Substitutions in a minibinder against a Sporolactobacillus NUDIX domain-containing protein

Target sequence: MADYIKSIRKFVGHTPIILNTATGIVMDHGKLLLQERAGGGWCLPGGYLEYGESYSEACKRELLEDTGFNVKVVRPLGVFDKYFMEYANGDKLQNIGMLFWLNQLVDVCSVNKPRKLGGSNTLI

Starting binder: MRRVVWADLRPRGDRLVARVQTRDGETIEIEFSSLGDSFIPFASPPPDGDDRAFRESRREAARALDAAIRELMALDDR

This is the structural model for those sequences.
Amino acid sequence: MADYIKSIRKFVGHTPIILNTATGIVMDHGKLLLQERAGGGWCLPGGYLEYGESYSEACKRELLEDTGFNVKVVRPLGVFDKYFMEYANGDKLQNIGMLFWLNQLVDVCSVNKPRKLGGSNTLI
Amino acid sequence: MRRVVWADLRPRGDRLVARVQTRDGETIEIEFSSLGDSFIPFASPPPDGDDRAFRESRREAARALDAAIRELMALDDR
Repeated sequence: MADYIKSIRKFVGHTPIILNTATGIVMDHGKLLLQERAGGGWCLPGGYLEYGESYSEACKRELLEDTGFNVKVVRPLGVFDKYFMEYANGDKLQNIGMLFWLNQLVDVCSVNKPRKLGGSNTLI
Repeated sequence: MRRVVWADLRPRGDRLVARVQTRDGETIEIEFSSLGDSFIPFASPPPDGDDRAFRESRREAARALDAAIRELMALDDR
């Protein structure tokens, strides 16, 4: 049900709703993982909770979807819950966001075992 | 498809910036105050004319993000 927000807007229109996000900080040797937004600009990876998810489940799913990395939650860094948005189309929301410190789940083989496979693409 | 990068973190005065190389090879610096929108996974330009509550909320998020990143950098340095 990736379209929870679209679905609920059909019933409530522009009425303010409360939505939840989970966002992650992944660092490696002083570097920060960022993703490019579709409309330009850069952000931390993350996204809205779907119905039935915990914050940590949503964060892991969004990290995998957005970046291709599997991650584990080290700990929450904070809840940010007084953030209000109004979109140009009049949609209004309050966002409750959980920020996590995440570690990338590192493939042990990539450390010292370049053997297998393959080939075709280790980049990216 | 959206690009994912490992951005270099750099001090700039009393703030942190993330340095990202674009697809055209240009390097840009992103102040962490502008990453406050990152808690919201969509593009959202501010309304015409600034809303005070919206700006205060973004500034609070940016400070918290900056503080969290600095804490993690200290741990990463070991």

The binder's first strand pairs with the target strand carrying Leu32, Leu34 and Glu36, and its sheet covers target Trp42. Its helix lies across target Ile25, Met27, Phe80, Tyr83 and Trp101. All structures and binding outcomes here are computed, not measured.

Each round alters the parent sequence, the best design so far, and substitutions carry forward only where stated. Residues belong to the binder unless marked as the target's.

Problem: What follows from changing leucine 9 to arginine and aspartate 76 to serine?

Solution: Computed binding goes down. In the parent, first-strand Leu9 rests on target Leu32, while loop residue Asp76 hydrogen-bonds to the backbone of target His29 and Gly30. The variant cannot be placed reliably, so the cause remains open.

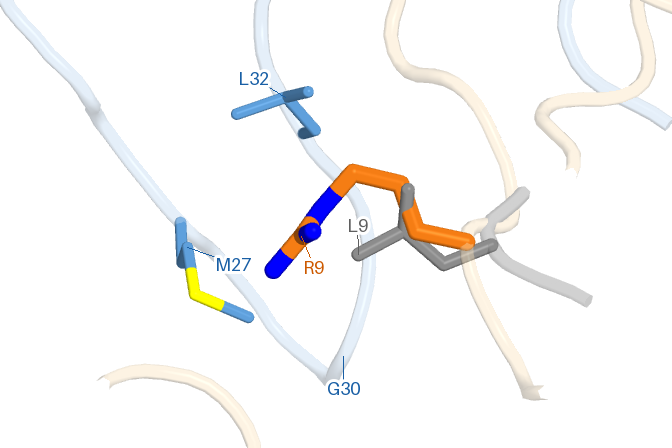
Leucine 9 to arginine (old side chain gray, new orange), with target Met27, Gly30 and Leu32 in blue. Dashes in these pictures mark polar contacts in a single prediction; the text goes by what most predictions agree on, which may be fewer bonds.

Problem: What about leucine 9 to isoleucine with alanine 68 to glutamate?

Solution: Computed binding holds about level. Ile9 loses a backbone hydrogen bond to target Gly30 but still meets target Leu32. Glu68, on the helix, only grazes the target, which may explain its tolerance.

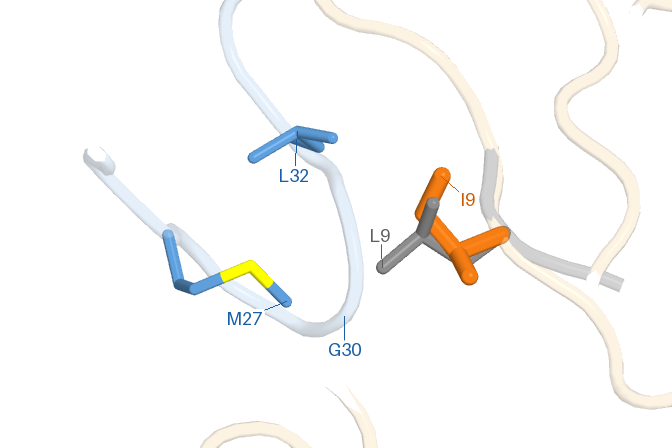
Leucine 9 to isoleucine, near target Met27, Gly30 and Leu32.

Problem: How do isoleucine 28 to methionine and alanine 64 to serine fare?

Solution: The modelled interface is about as good. Position 28, in the third strand, still skims target Trp42, and serine, small like alanine, keeps the helix's contact with target Phe80.

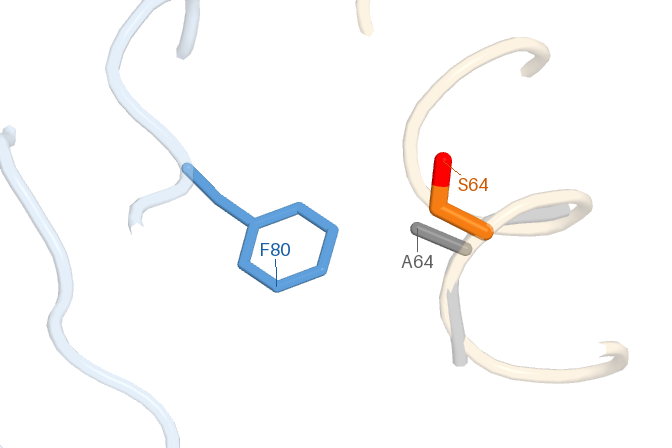
Alanine 64 to serine, beside target Phe80.

Problem: What happens on changing alanine 7 to isoleucine and leucine 9 to alanine?

Solution: The modelled interface deteriorates. Both original residues make backbone bonds to the target, with Ala7 against target Leu34 and Leu9 against target Leu32. Crowding at one site or lost packing at the other is plausible, but no dependable structure emerges.

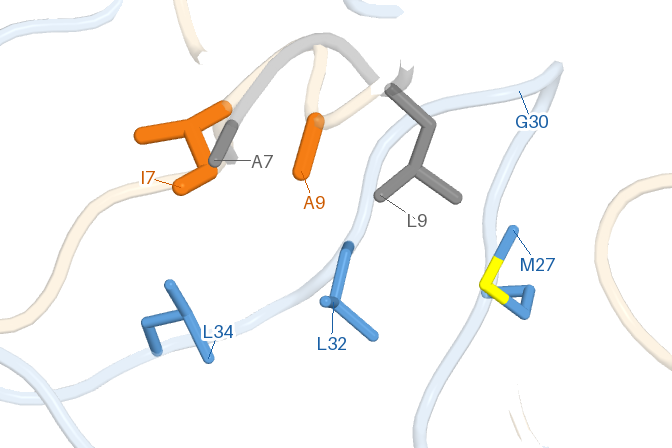
Alanine 7 to isoleucine and leucine 9 to alanine, near target Leu32 and Leu34.

Problem: What comes of tryptophan 6 to phenylalanine with isoleucine 40 to phenylalanine?

Solution: Computed binding goes up, and this becomes the parent sequence. Phe6 retains much of tryptophan's seat, including target Val26, Leu33 and Phe69. Loop position 40, previously hardly engaged, now meets target Phe80 and Tyr83. That aromatic packing may help, though neither substitution is tested alone.

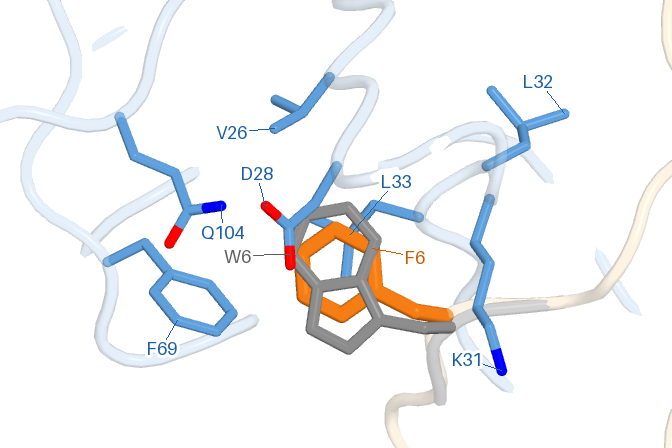
Tryptophan 6 to phenylalanine, among target Val26, Leu33 and Phe69.

Problem: How does the design respond to alanine 7 to aspartate and leucine 72 to phenylalanine?

Solution: Computed binding goes down sharply, leaving no trustworthy pose. Aspartate may put a charge against nonpolar target Leu34, and phenylalanine may overfill the helix's site among target Ile25, Met27 and Trp101.

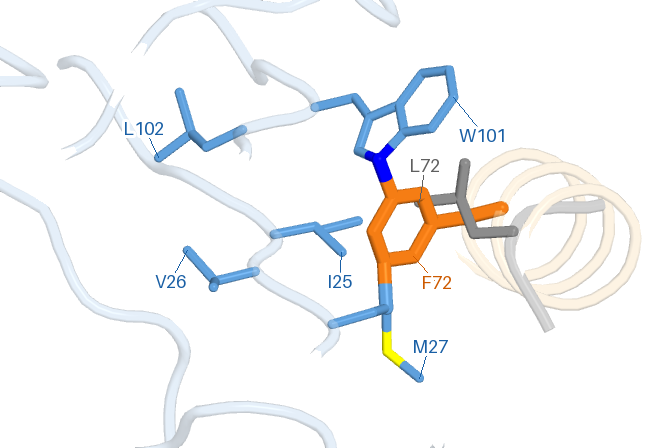
Leucine 72 to phenylalanine, near target Ile25, Met27 and Trp101.

Problem: What do alanine 18 to glycine and leucine 72 to isoleucine do?

Solution: The modelled interface deteriorates. Ile72 keeps leucine's partners, Gly18 loses a faint touch on target Leu34, and Asp8's salt bridge to target Lys31 disappears. Flexible glycine in the second strand may loosen the sheet.

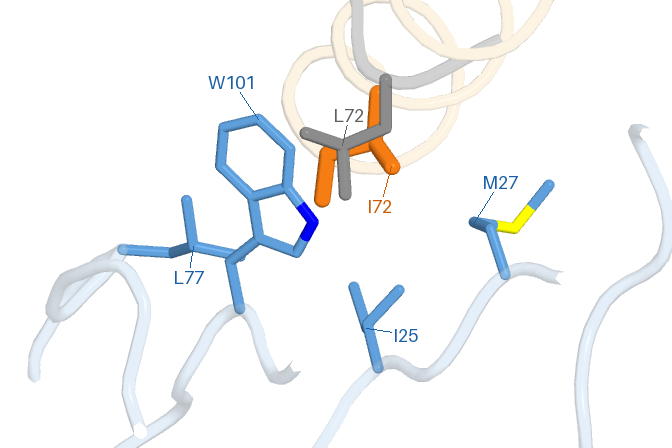
Leucine 72 to isoleucine, among target Ile25, Met27, Leu77 and Trp101.

Problem: What results from arginine 3 to tryptophan and phenylalanine 40 to valine?

Solution: Computed binding is essentially unchanged. Trp3 preserves the backbone pairing with target Glu36 and the contact with target Trp42. Val40 gives up target Phe80 but keeps target Tyr83, so a ring seems dispensable here.

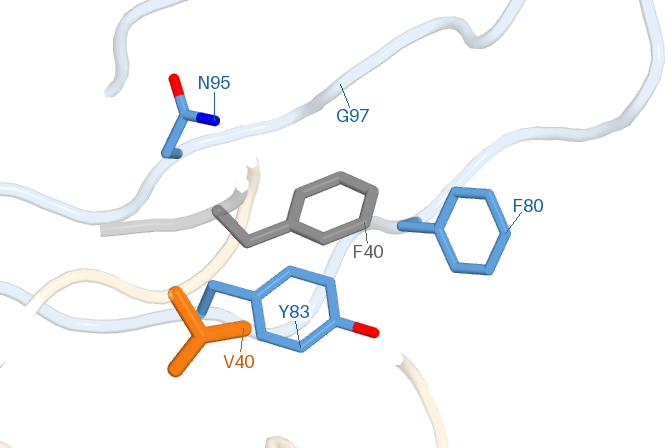
Phenylalanine 40 to valine, near target Phe80 and Tyr83.

Problem: What about phenylalanine 42 to methionine with phenylalanine 54 to tyrosine?

Solution: Little changes in computed binding. Loop position 42 has no lasting partner in either design, and Tyr54 on the helix reaches target Phe84 without evident benefit.

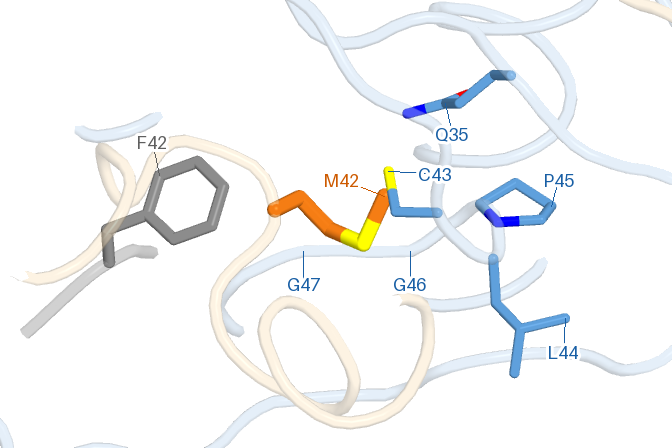
Phenylalanine 42 to methionine, with the old binder laid onto the new pose and target Cys43 to Gly47 shown.

Problem: How do arginine 58 to methionine and isoleucine 69 to aspartate fare?

Solution: The modelled interface deteriorates badly, and the binder shifts. Along the helix, Met58 settles against target Tyr83, but Asp69 loses isoleucine's hold on target Ile25. A charge facing this hydrophobic patch is the likelier culprit.

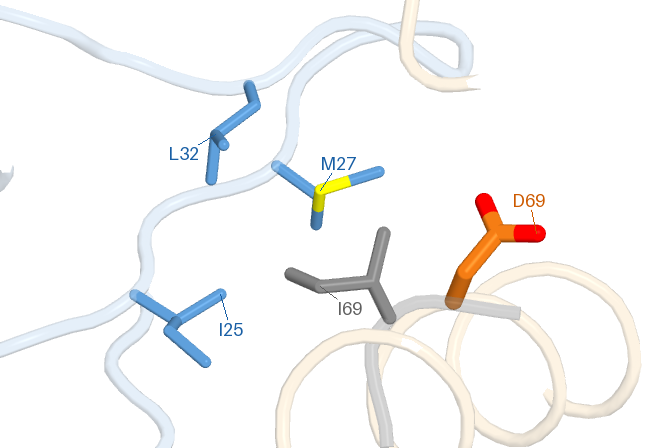
Isoleucine 69 to aspartate, near target Ile25, Met27 and Leu32.

Problem: What follows from arginine 2 to tyrosine and valine 5 to aspartate?

Solution: Computed binding goes down. Loop position 2 leaves target Glu36, Arg37 and Ala38 for target Gln35 and Asp66. Asp5 keeps the strand pairing with target Leu34, but its carboxylate probably suits the adjoining target Trp42 less than valine does.

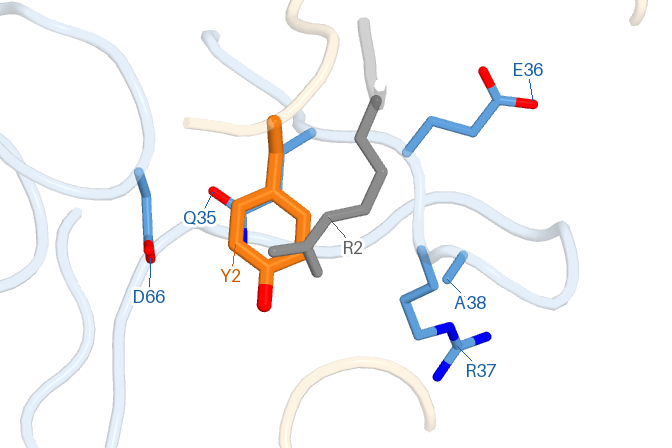
Arginine 2 to tyrosine, near target Gln35, Glu36 and Asp66.

Problem: What comes of isoleucine 30 to valine with proline 46 to valine?

Solution: The modelled interface improves, and both substitutions join the parent sequence. Third-strand Val30 still touches target Trp42, while loop position 46 releases target Phe84. New backbone hydrogen bonds, including Phe39 to target Leu44 and Phe40 to target Arg37, suggest that the loop resettles without the rigid proline.

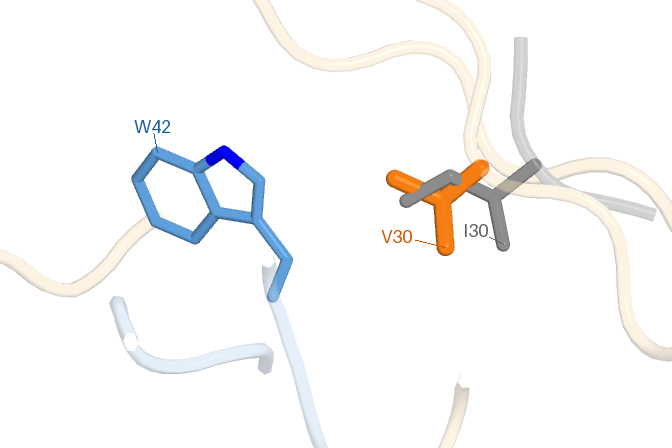
Isoleucine 30 to valine, beside target Trp42.

Problem: What do leucine 9 to phenylalanine and serine 38 to glycine do?

Solution: Computed binding goes down steeply as the binder moves. Phe9 keeps leucine's packing but loses the backbone bond to target Gly30. Gly38 lets go of target Arg37, and the new bonds from Phe39 and Phe40 vanish, perhaps because glycine slackens the loop.

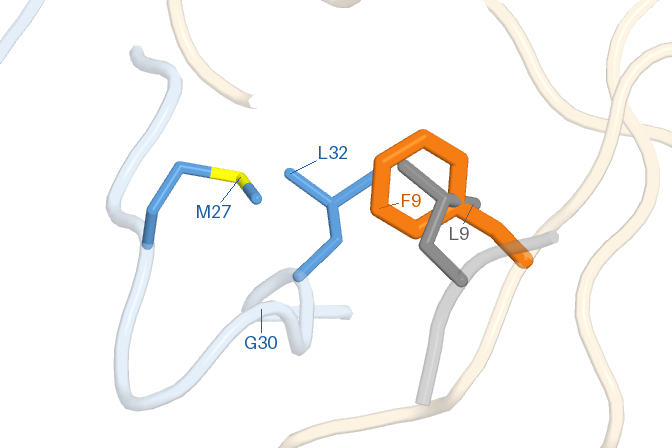
Leucine 9 to phenylalanine, near target Met27, Gly30 and Leu32.

Problem: What results from arginine 2 to valine and serine 57 to alanine?

Solution: The modelled interface deteriorates greatly, with a changed pose. Val2 lies against target Gln35 and Asp66, which arginine only brushes in the parent. Ala57 lacks the hydroxyl that ties the helix to the backbone of target Phe84, a possibly costly loss.

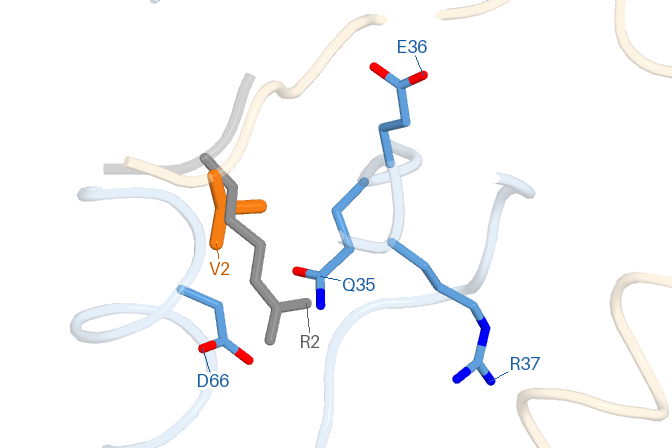
Arginine 2 to valine, near target Gln35 and Asp66.

Problem: How do leucine 9 to phenylalanine and leucine 72 to valine fare?

Solution: Computed binding goes up, and both are carried forward. The binder repositions, and both residues leave target Met27. Phe9 stays on target Leu32 and Val72 on target Ile25, Leu77 and Trp101, while Arg2 regains target Arg37 and Ala38. These contacts do not clearly explain the gain, but the earlier round with Phe9 shows that its companion substitution matters.

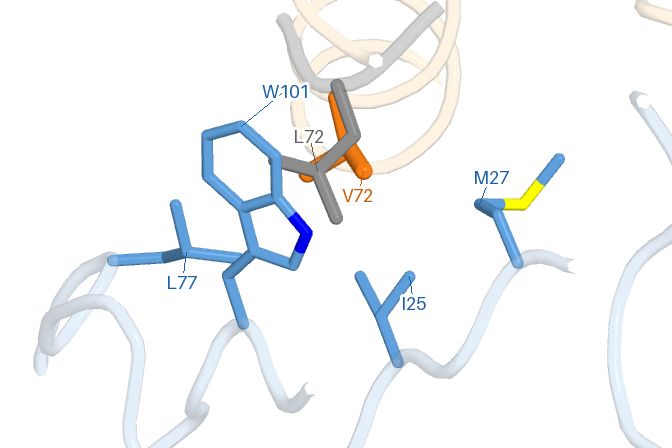
Leucine 72 to valine, among target Ile25, Leu77 and Trp101.

Problem: What about valine 5 to aspartate with arginine 78 to leucine?

Solution: Computed binding goes down a long way. Terminal position 78 has no stable contact before or after. Asp5 again faces target Trp42, and Ala7 slips off target Leu34. A second setback with Asp5 suggests that this site prefers a nonpolar residue.

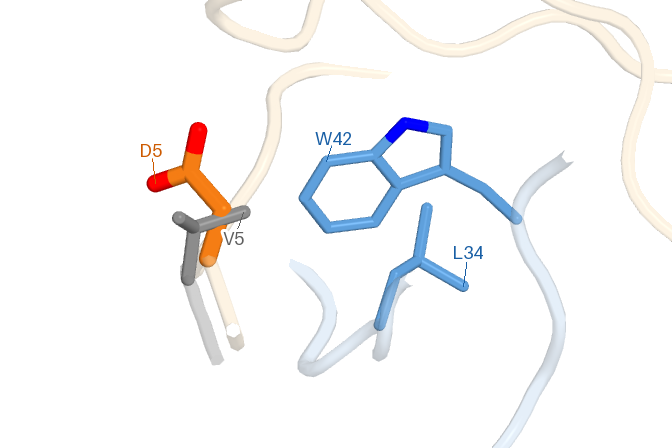
Valine 5 to aspartate, beside target Leu34 and Trp42.

Problem: What follows from arginine 2 to aspartate and arginine 3 to tyrosine?

Solution: The modelled interface deteriorates severely, and the binder shifts. Tyr3 maintains the backbone pairing with target Glu36. Asp2 gains hydrogen bonds but sits close to target Asp66, so repulsion between like charges may contribute.

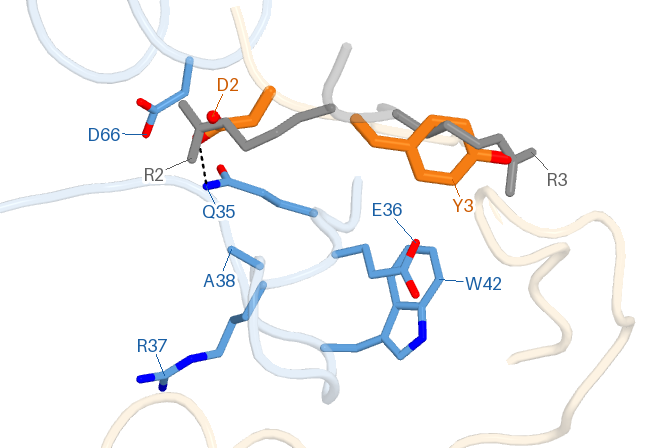
Arginine 2 to aspartate and arginine 3 to tyrosine, near target Glu36, Trp42 and Asp66.

The best design carries Phe6, Phe9, Val30, Phe40, Val46 and Val72. Its interface is confidently modelled, and its predicted binding is far better than the starting binder's.

Best sequence: MRRVVFADFRPRGDRLVARVQTRDGETIEVEFSSLGDSFFPFASPVPDGDDRAFRESRREAARALDAAIREVMALDDR

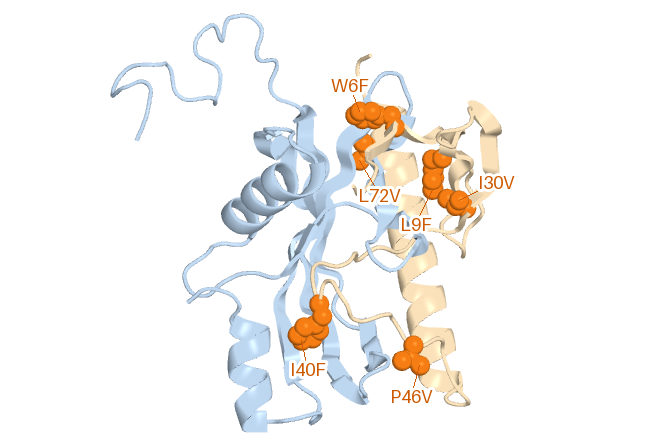
The final complex, with the target pale blue, the binder pale orange and substituted side chains as orange spheres.

The predictions favor a binder whose positions 3, 5 and 7 pair with the backbone of target Glu36, Leu34 and Leu32. Its side chains there are mostly nonpolar: valine at 5 against target Trp42, an aromatic ring at 6, alanine at 7 and a sizeable hydrophobic residue at 9. Val20 and Val30 also cover target Trp42.

On the helix, they favor aliphatic residues at 65, 69 and 72 over the patch formed by target Ile25, Leu77, Phe80 and Trp101, plus a hydrogen-bonding serine at 57. Arginine is worth keeping at 2.

Because substitutions come in pairs, the warnings are inferences: avoid aspartate at 2, 5, 7 and 69, glycine at 18 and 38, arginine or alanine at 9, and a bulky ring at 72.